The target is a small CPxCG-related zinc finger protein from bacteria.

Target sequence: MNGRELGGHVELLRLESRGVLDDLPCPACGADTVQVRYTNPFEGEYRVWFLCSRCDFRTRAQASGKPPHYTPERVDEELQEQDRR

Starting nanobody, numbered sequentially along the chain: QVQLQESGGGLVQAGGSLRLSCAASGTTSGIRLDGWYRQAPGKEREFVATITSGGIIDYADSVKGRFTISRDNAKNTVYLQMNSLKPEDTAVYYCAVTLIGDTAYRYWGQGTQVTVSS

All structures and effects on binding described here come from computational prediction, and none was measured in the laboratory.

The first candidate changes the binder's Ile56 to Trp and Thr98 to Phe. Ile56, in CDR2, rests against Arg14 on a target helix, while Thr98, in CDR3, only grazes Leu13 on the same helix. The candidate is predicted to bind much more weakly than the starting design. No reliable pose emerges. Both new side chains are large aromatics, so crowding against the helix is plausible, though either could be responsible.

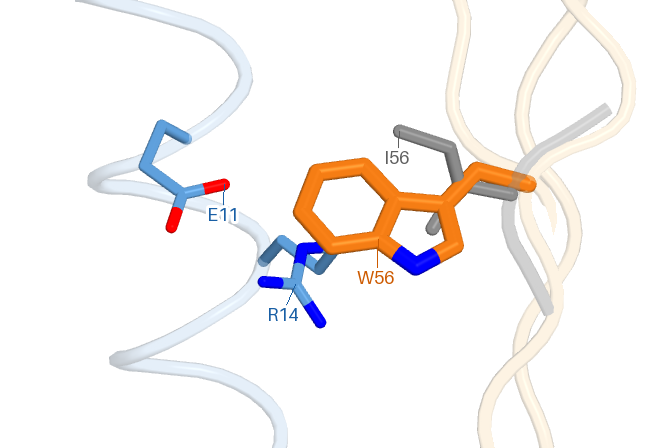
Ile56 to Trp, laid onto the earlier design's pose, with the old side chain in gray, the new one in orange and the target's Glu11 and Arg14 in blue. The close-ups each come from a single predicted structure, whose polar contacts are dashed; the description keeps to bonds found in a majority of the models.

Again from the starting design, the binder's Tyr105 is mutated to Arg. This CDR3 tyrosine lies against Gln62 in a target strand. The mutation is predicted to be severely damaging, and the binder can no longer be placed with confidence. A flexible, positively charged side chain may be poorly suited to this spot, but the contacts offer no firm explanation.

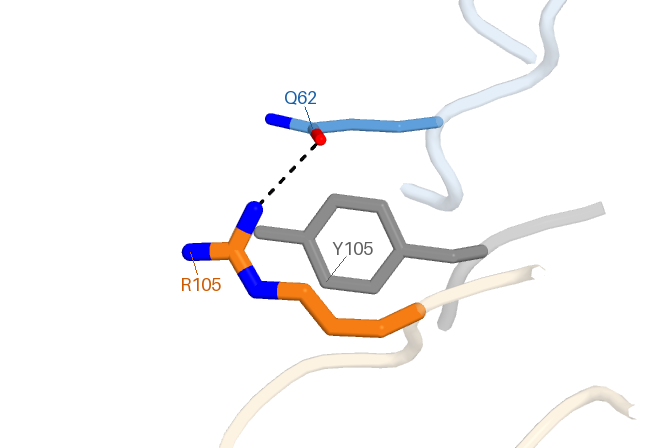
Tyr105 to Arg, shown with the target's Gln62.

Another candidate pairs Ala104 to Val with Tyr107 to Pro, both in CDR3. Ala104 touches the target's Ala61 and forms a backbone-to-backbone hydrogen bond with its Gln62, whereas Tyr107 only brushes its Ser64. Predicted binding is weaker, and the pose is uncertain. Proline restricts the backbone and lacks an amide hydrogen, so it could distort the stretch that pairs with the target strand. The valine's own effect cannot be separated out.

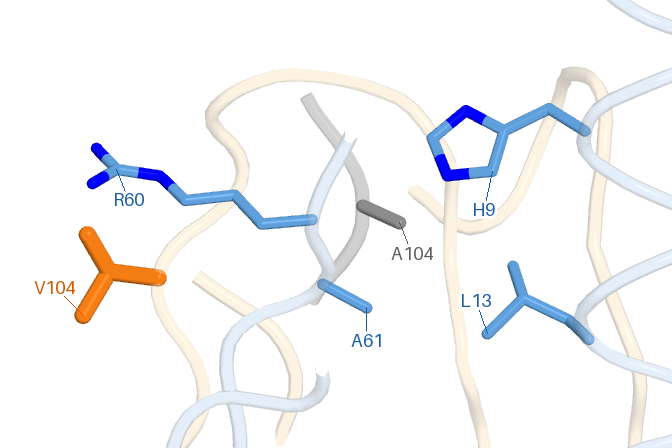
Ala104 to Val, overlaid on the earlier pose near the target's His9, Leu13, Arg60 and Ala61.

The binder's Ile31 to Thr is tried together with Asp102 to Ala. Ile31, in CDR1, contacts the target's Leu6, and Asp102, in CDR3, hardly reaches the target's Met1. The pair is predicted to be tolerated, with binding essentially unchanged. Thr31 still meets Leu6 and Ala102 remains just within reach of Met1, suggesting that neither the larger hydrophobe nor the negative charge contributes much. The starting design remains the best so far.

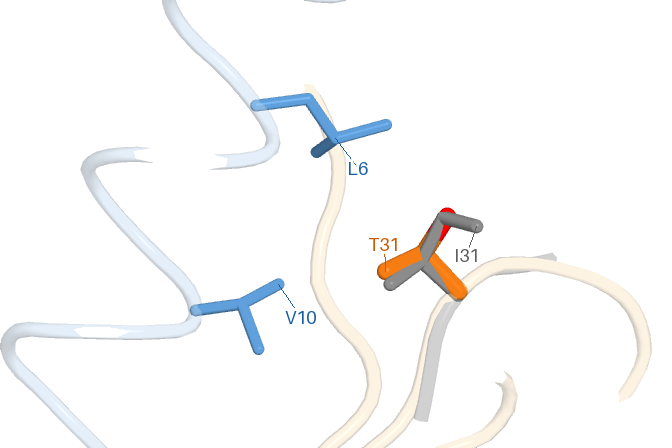
Ile31 to Thr, beside the target's Leu6 and Val10.

In CDR1, Arg32 is changed to Gln. The arginine has no consistent contact with the target. This candidate is predicted to bind more tightly and becomes the best design so far. Gln32 settles against the target's Leu6 and Val10, while the binder's Thr52 gains a contact with the target's Arg14 and its Ile100 reaches the target's Met1. A shorter, uncharged side chain probably sits more comfortably on this hydrophobic part of the helix.

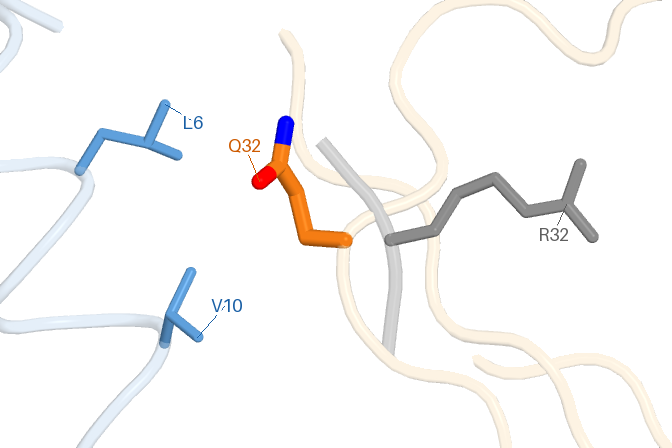
Arg32 to Gln, with the target's Leu6 and Val10.

With Gln32 carried forward, the neighboring Leu33 is mutated to Tyr. The leucine sits against the target's Leu13 and Arg14. The result is a large drop in predicted binding. The model finds no dependable arrangement of the complex, perhaps because a rigid ring with a polar tip cannot fit the space that leucine occupies against the helix.

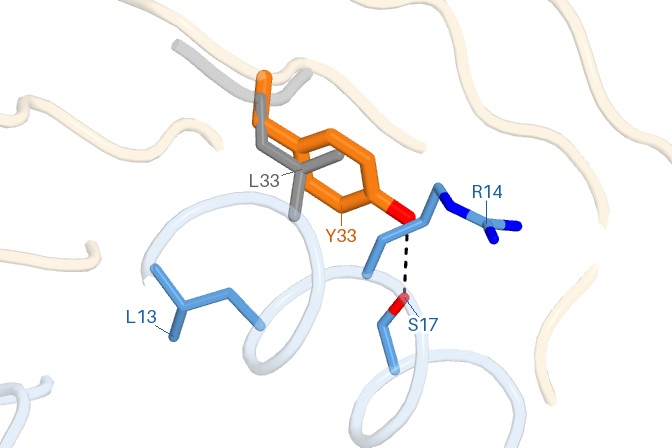
Leu33 to Tyr, near the target's Leu13, Arg14 and Ser17.

The next candidate combines Ile100 to Trp and Ala104 to Gln in CDR3. Ile100 nestles among the target's Met1, Leu6, His9, Val10 and Leu13, and Ala104 touches the target's Ala61 while pairing with the Gln62 backbone. Together the mutations are predicted to be highly damaging. The pose is unresolved. Tryptophan may overfill a site that isoleucine already fits, or glutamine may bring a polar group into nonpolar surroundings.

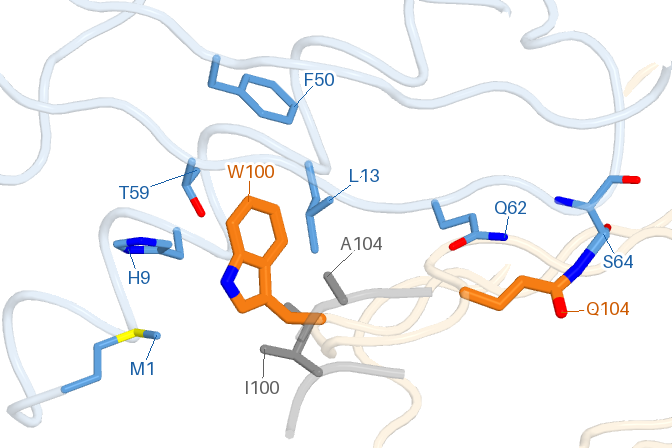
Ile100 to Trp and Ala104 to Gln, among target residues including Met1, His9, Leu13 and Gln62.

The binder's Tyr105 is changed to Ala. In the best design so far, its ring lies along the target's Gln62, Ala63 and Ser64. The candidate is predicted to bind far more weakly. Ala105 makes only a glancing contact with Gln62, and the binder's framework Trp108 loses its contact with the target's Gly65. In this sequence context, the lost packing along the strand and the following loop apparently goes uncompensated.

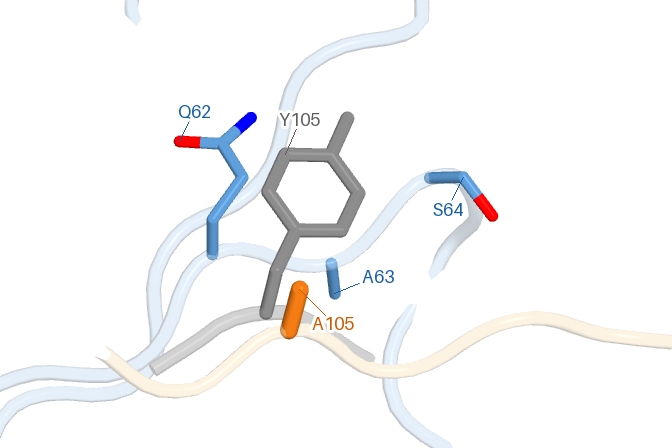
Tyr105 to Ala, alongside the target's Gln62, Ala63 and Ser64.

Leu33 to His and Arg106 to His are introduced together. The binder's Leu33 contacts the target's Leu13 and Arg14. Arg106, in CDR3, forms a salt bridge with the target's Glu16, a hydrogen bond with Ser17 and backbone hydrogen bonds with Gln62 and Ser64, and it also touches Ala63. Predicted binding falls sharply, with no trustworthy pose. Histidine, like tyrosine, puts a polar ring at position 33, which might be enough to explain the loss. The share due to His106 is unknown.

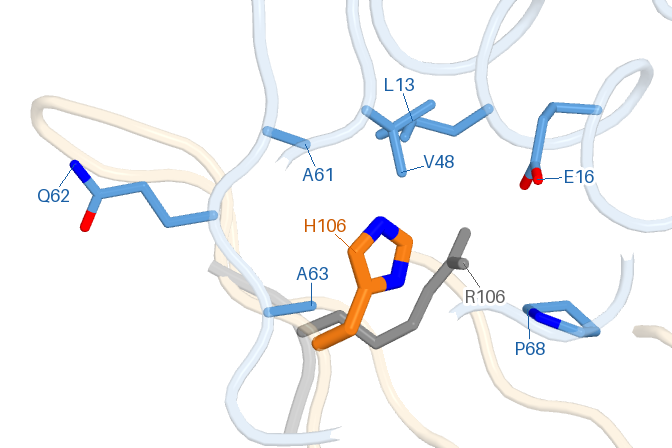
Arg106 to His, with target residues including Glu16, Gln62, Ala63 and Pro68.

A further CDR3 candidate changes Thr98 to Val and Ala104 to Ile. Thr98 skims the target's Leu13, while Ala104 contacts the target's Ala61 and pairs with the Gln62 backbone. It is predicted to bind much more tightly, and both mutations join Gln32 in the best design so far. Val98 now packs against Leu13. Ile104 reaches Leu13 too, while keeping the Ala61 contact and the backbone bond. Valine replaces threonine's hydroxyl with a methyl group and isoleucine adds nonpolar bulk, so the pair probably buries Leu13 more fully. The gain cannot be assigned to either alone.

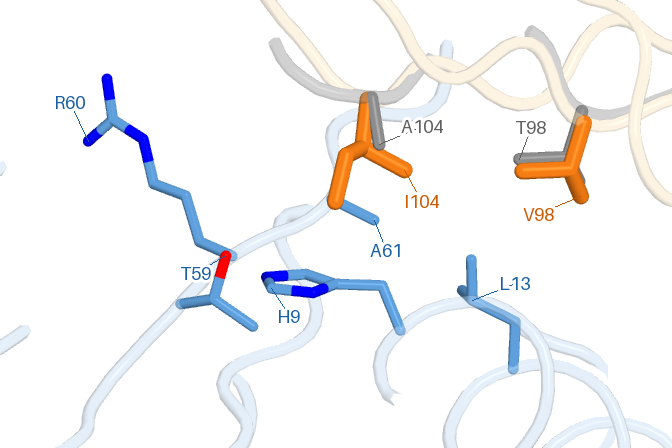
Ala104 to Ile and Thr98 to Val, with target residues including His9, Leu13 and Ala61.

On this new background, Gly101 is mutated to Ile. This CDR3 glycine makes no lasting contact with the target. The change is predicted to be damaging. Ile101 finds no steady partner either, while the binder's Ile100 loses the target's His9 and Val10, and its Tyr105 loses the target's Ala63. Glycine may permit a loop shape that a branched residue resists, which would explain why the losses appear elsewhere.

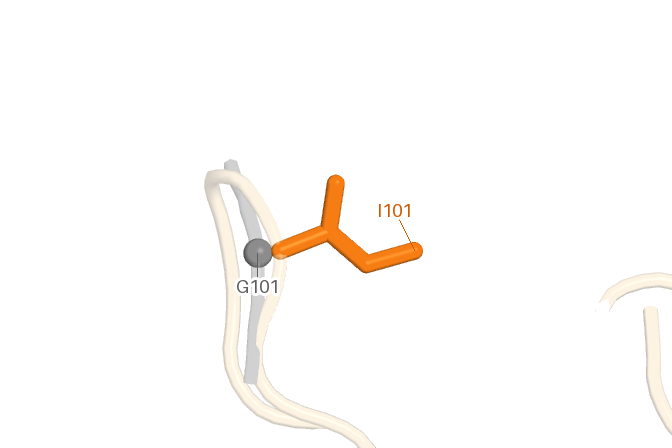
Gly101 to Ile, with no target residue close enough to be drawn.

The binder's Ile104 is changed to Lys. The isoleucine spans the target's Leu13 and Ala61, with its backbone bonded to the target's Gln62. Binding is predicted to be far weaker, and no convincing complex forms in the model. The likely cost is placing a charge in the nonpolar space between helix and strand.

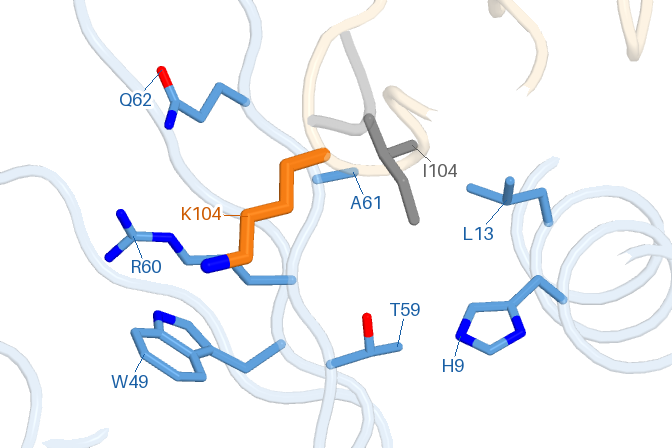
Ile104 to Lys, superimposed on the earlier pose among target residues including Leu13, Ala61 and Gln62.

Asp58 to Tyr in CDR2 is combined with Arg106 to Asp in CDR3. Asp58 packs and forms salt bridges with the target's Arg14 and Arg18. Arg106 bonds to the target's Glu16, Ser17 and Gln62 backbone, and touches Ala63. The combination is predicted to be very damaging, leaving the pose undetermined. Tyr58 cannot neutralize the arginines, and Asp106 would bring a negative charge near Glu16, so either could contribute.

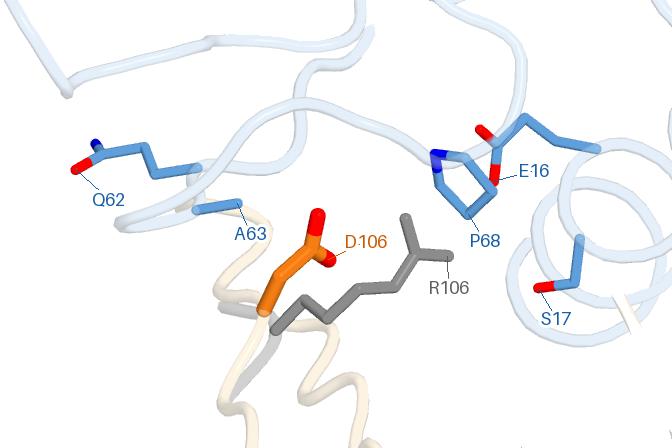
Arg106 to Asp, placed on the earlier pose near target residues including Glu16, Ser17 and Gln62.

Asp58 to Tyr is then tried alone, replacing the binder's salt-bridge partner for the target's Arg14 and Arg18. This candidate is also predicted to bind much more weakly, again without a credible pose. The mutation is therefore sufficient for a large loss. Aromatic rings can stack on arginine, but here that seems a poor substitute for an opposite charge.

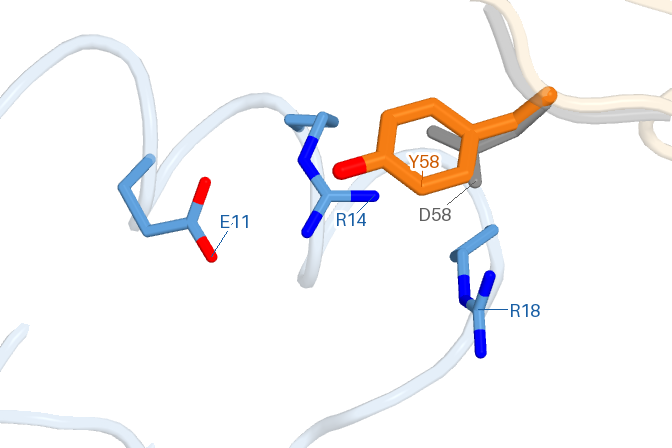
Asp58 to Tyr, laid over the earlier pose with the target's Glu11, Arg14 and Arg18.

The binder's Ile104, which contacts the target's Leu13 and Ala61 and pairs with its Gln62, is mutated to Phe. The model predicts much weaker binding. Phe104 keeps those interactions and extends to the target's Met1, Leu6 and His9, and the binder's Thr103 gains a hydrogen bond to the target's Arg60 backbone. However, the binder's Ile100 loses Leu6, His9 and Val10. The ring appears to displace Ile100 from the helix, so its additional contacts come at the expense of a well-fitted neighbor.

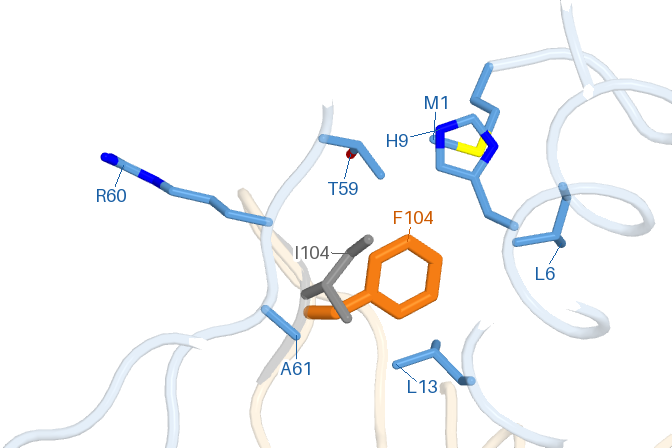
Ile104 to Phe, among target residues including Met1, Leu6, His9, Leu13 and Ala61.

Asp58 to Phe is paired with Tyr105 to Arg. The binder's Asp58 holds the target's Arg14 and Arg18, and its Tyr105 lies on the target's Gln62 and Ala63. A steep loss of binding is predicted, and the binder's placement is unclear. This agrees with the earlier single mutations that put an aromatic at position 58 or arginine at 105, though the separate contributions here are unknown.

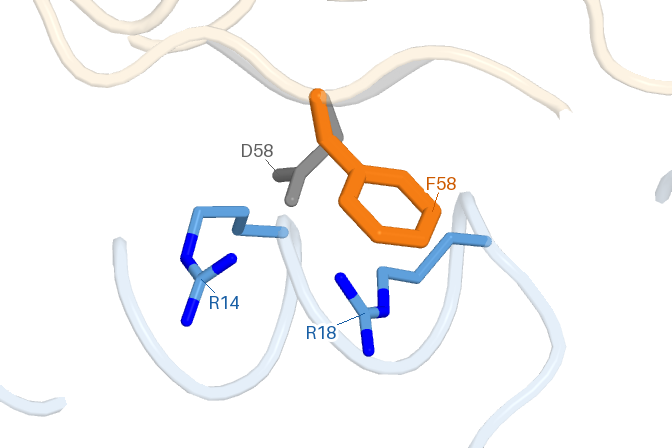
Asp58 to Phe, set onto the earlier pose beside the target's Arg14 and Arg18.

The adjacent CDR3 mutations Tyr105 to Gly and Arg106 to Leu are made together. Tyr105 contacts the target's Gln62 and Ala63, while Arg106 bonds to the target's Glu16, Ser17 and Gln62 backbone and touches Ala63. The pair is predicted to be advantageous and is kept. Gly105 scarcely meets Gln62, but Leu106 retains the Ala63 contact and makes backbone hydrogen bonds with both Gln62 and Ser64, despite losing the salt bridge. In the binder's framework, Tyr37 now packs against the target's Ser17 and shifts its hydrogen bond to that residue's backbone, and Arg45 gains a contact with the target's Pro68. The binder's Leu33 loses the target's Leu13. The pair may let CDR3 settle differently along the strand. Since alanine at 105 was damaging beside Arg106, the gain could depend on leucine, on glycine's flexibility or on both.

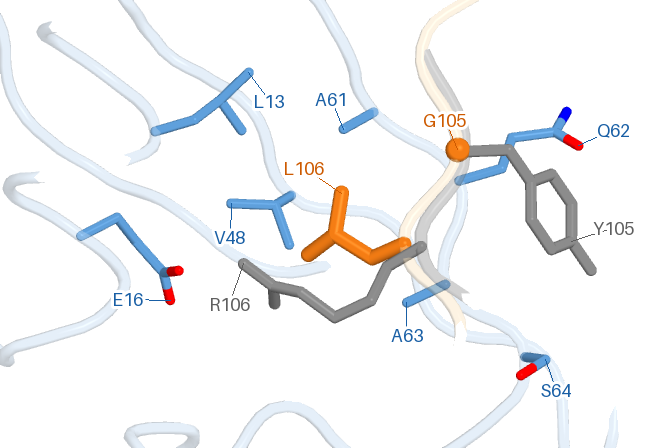
Arg106 to Leu and Tyr105 to Gly, with target residues including Glu16, Gln62, Ala63 and Ser64.

This candidate is the best design overall and is predicted to bind much more tightly than the starting nanobody. It carries Arg32 to Gln, Thr98 to Val, Ala104 to Ile, Tyr105 to Gly and Arg106 to Leu, and its interface is modelled with confidence.

Final sequence: QVQLQESGGGLVQAGGSLRLSCAASGTTSGIQLDGWYRQAPGKEREFVATITSGGIIDYADSVKGRFTISRDNAKNTVYLQMNSLKPEDTAVYYCAVVLIGDTIGLYWGQGTQVTVSS

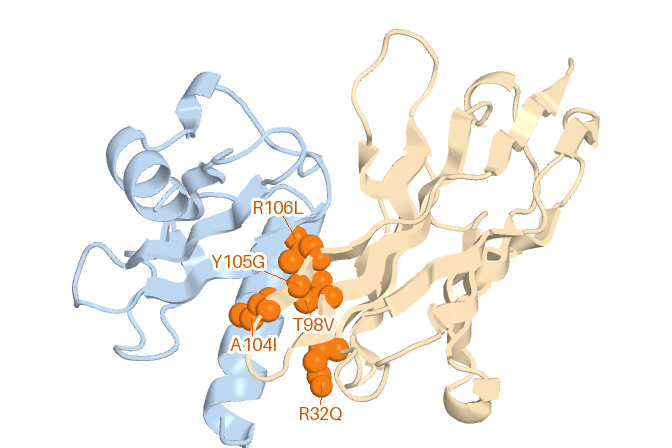
The whole final complex, with the target in pale blue, the binder in pale orange and the side chains that differ from the start as orange spheres.

For this target, the predictions favor medium-sized aliphatic side chains against the helix face formed by Leu6, Val10 and Leu13. The binder's Val98, Ile100 and Ile104 supply them, with neutral Gln32 at the edge. Further along the helix, the target's Arg14 and Arg18 call for a negative charge at binder position 58, flanked by Phe47, Thr52 and Ile56. CDR3 positions 104 and 106 pair their backbones with the target's Gln62 and Ser64, and the salt bridge to Glu16 is dispensable when Leu106 accompanies Gly105. The framework's Tyr37, Arg45 and Trp108 gather around the target's Pro68.

The predictions argue against rings at binder positions 33, 58 and 104, lysine at 104, a bulky branched residue in place of Gly101, and arginine or alanine at 105 while Arg106 is present. Large aromatics at 56, 98 and 100 and proline at 107 are also suspect, although each was tried only alongside another mutation.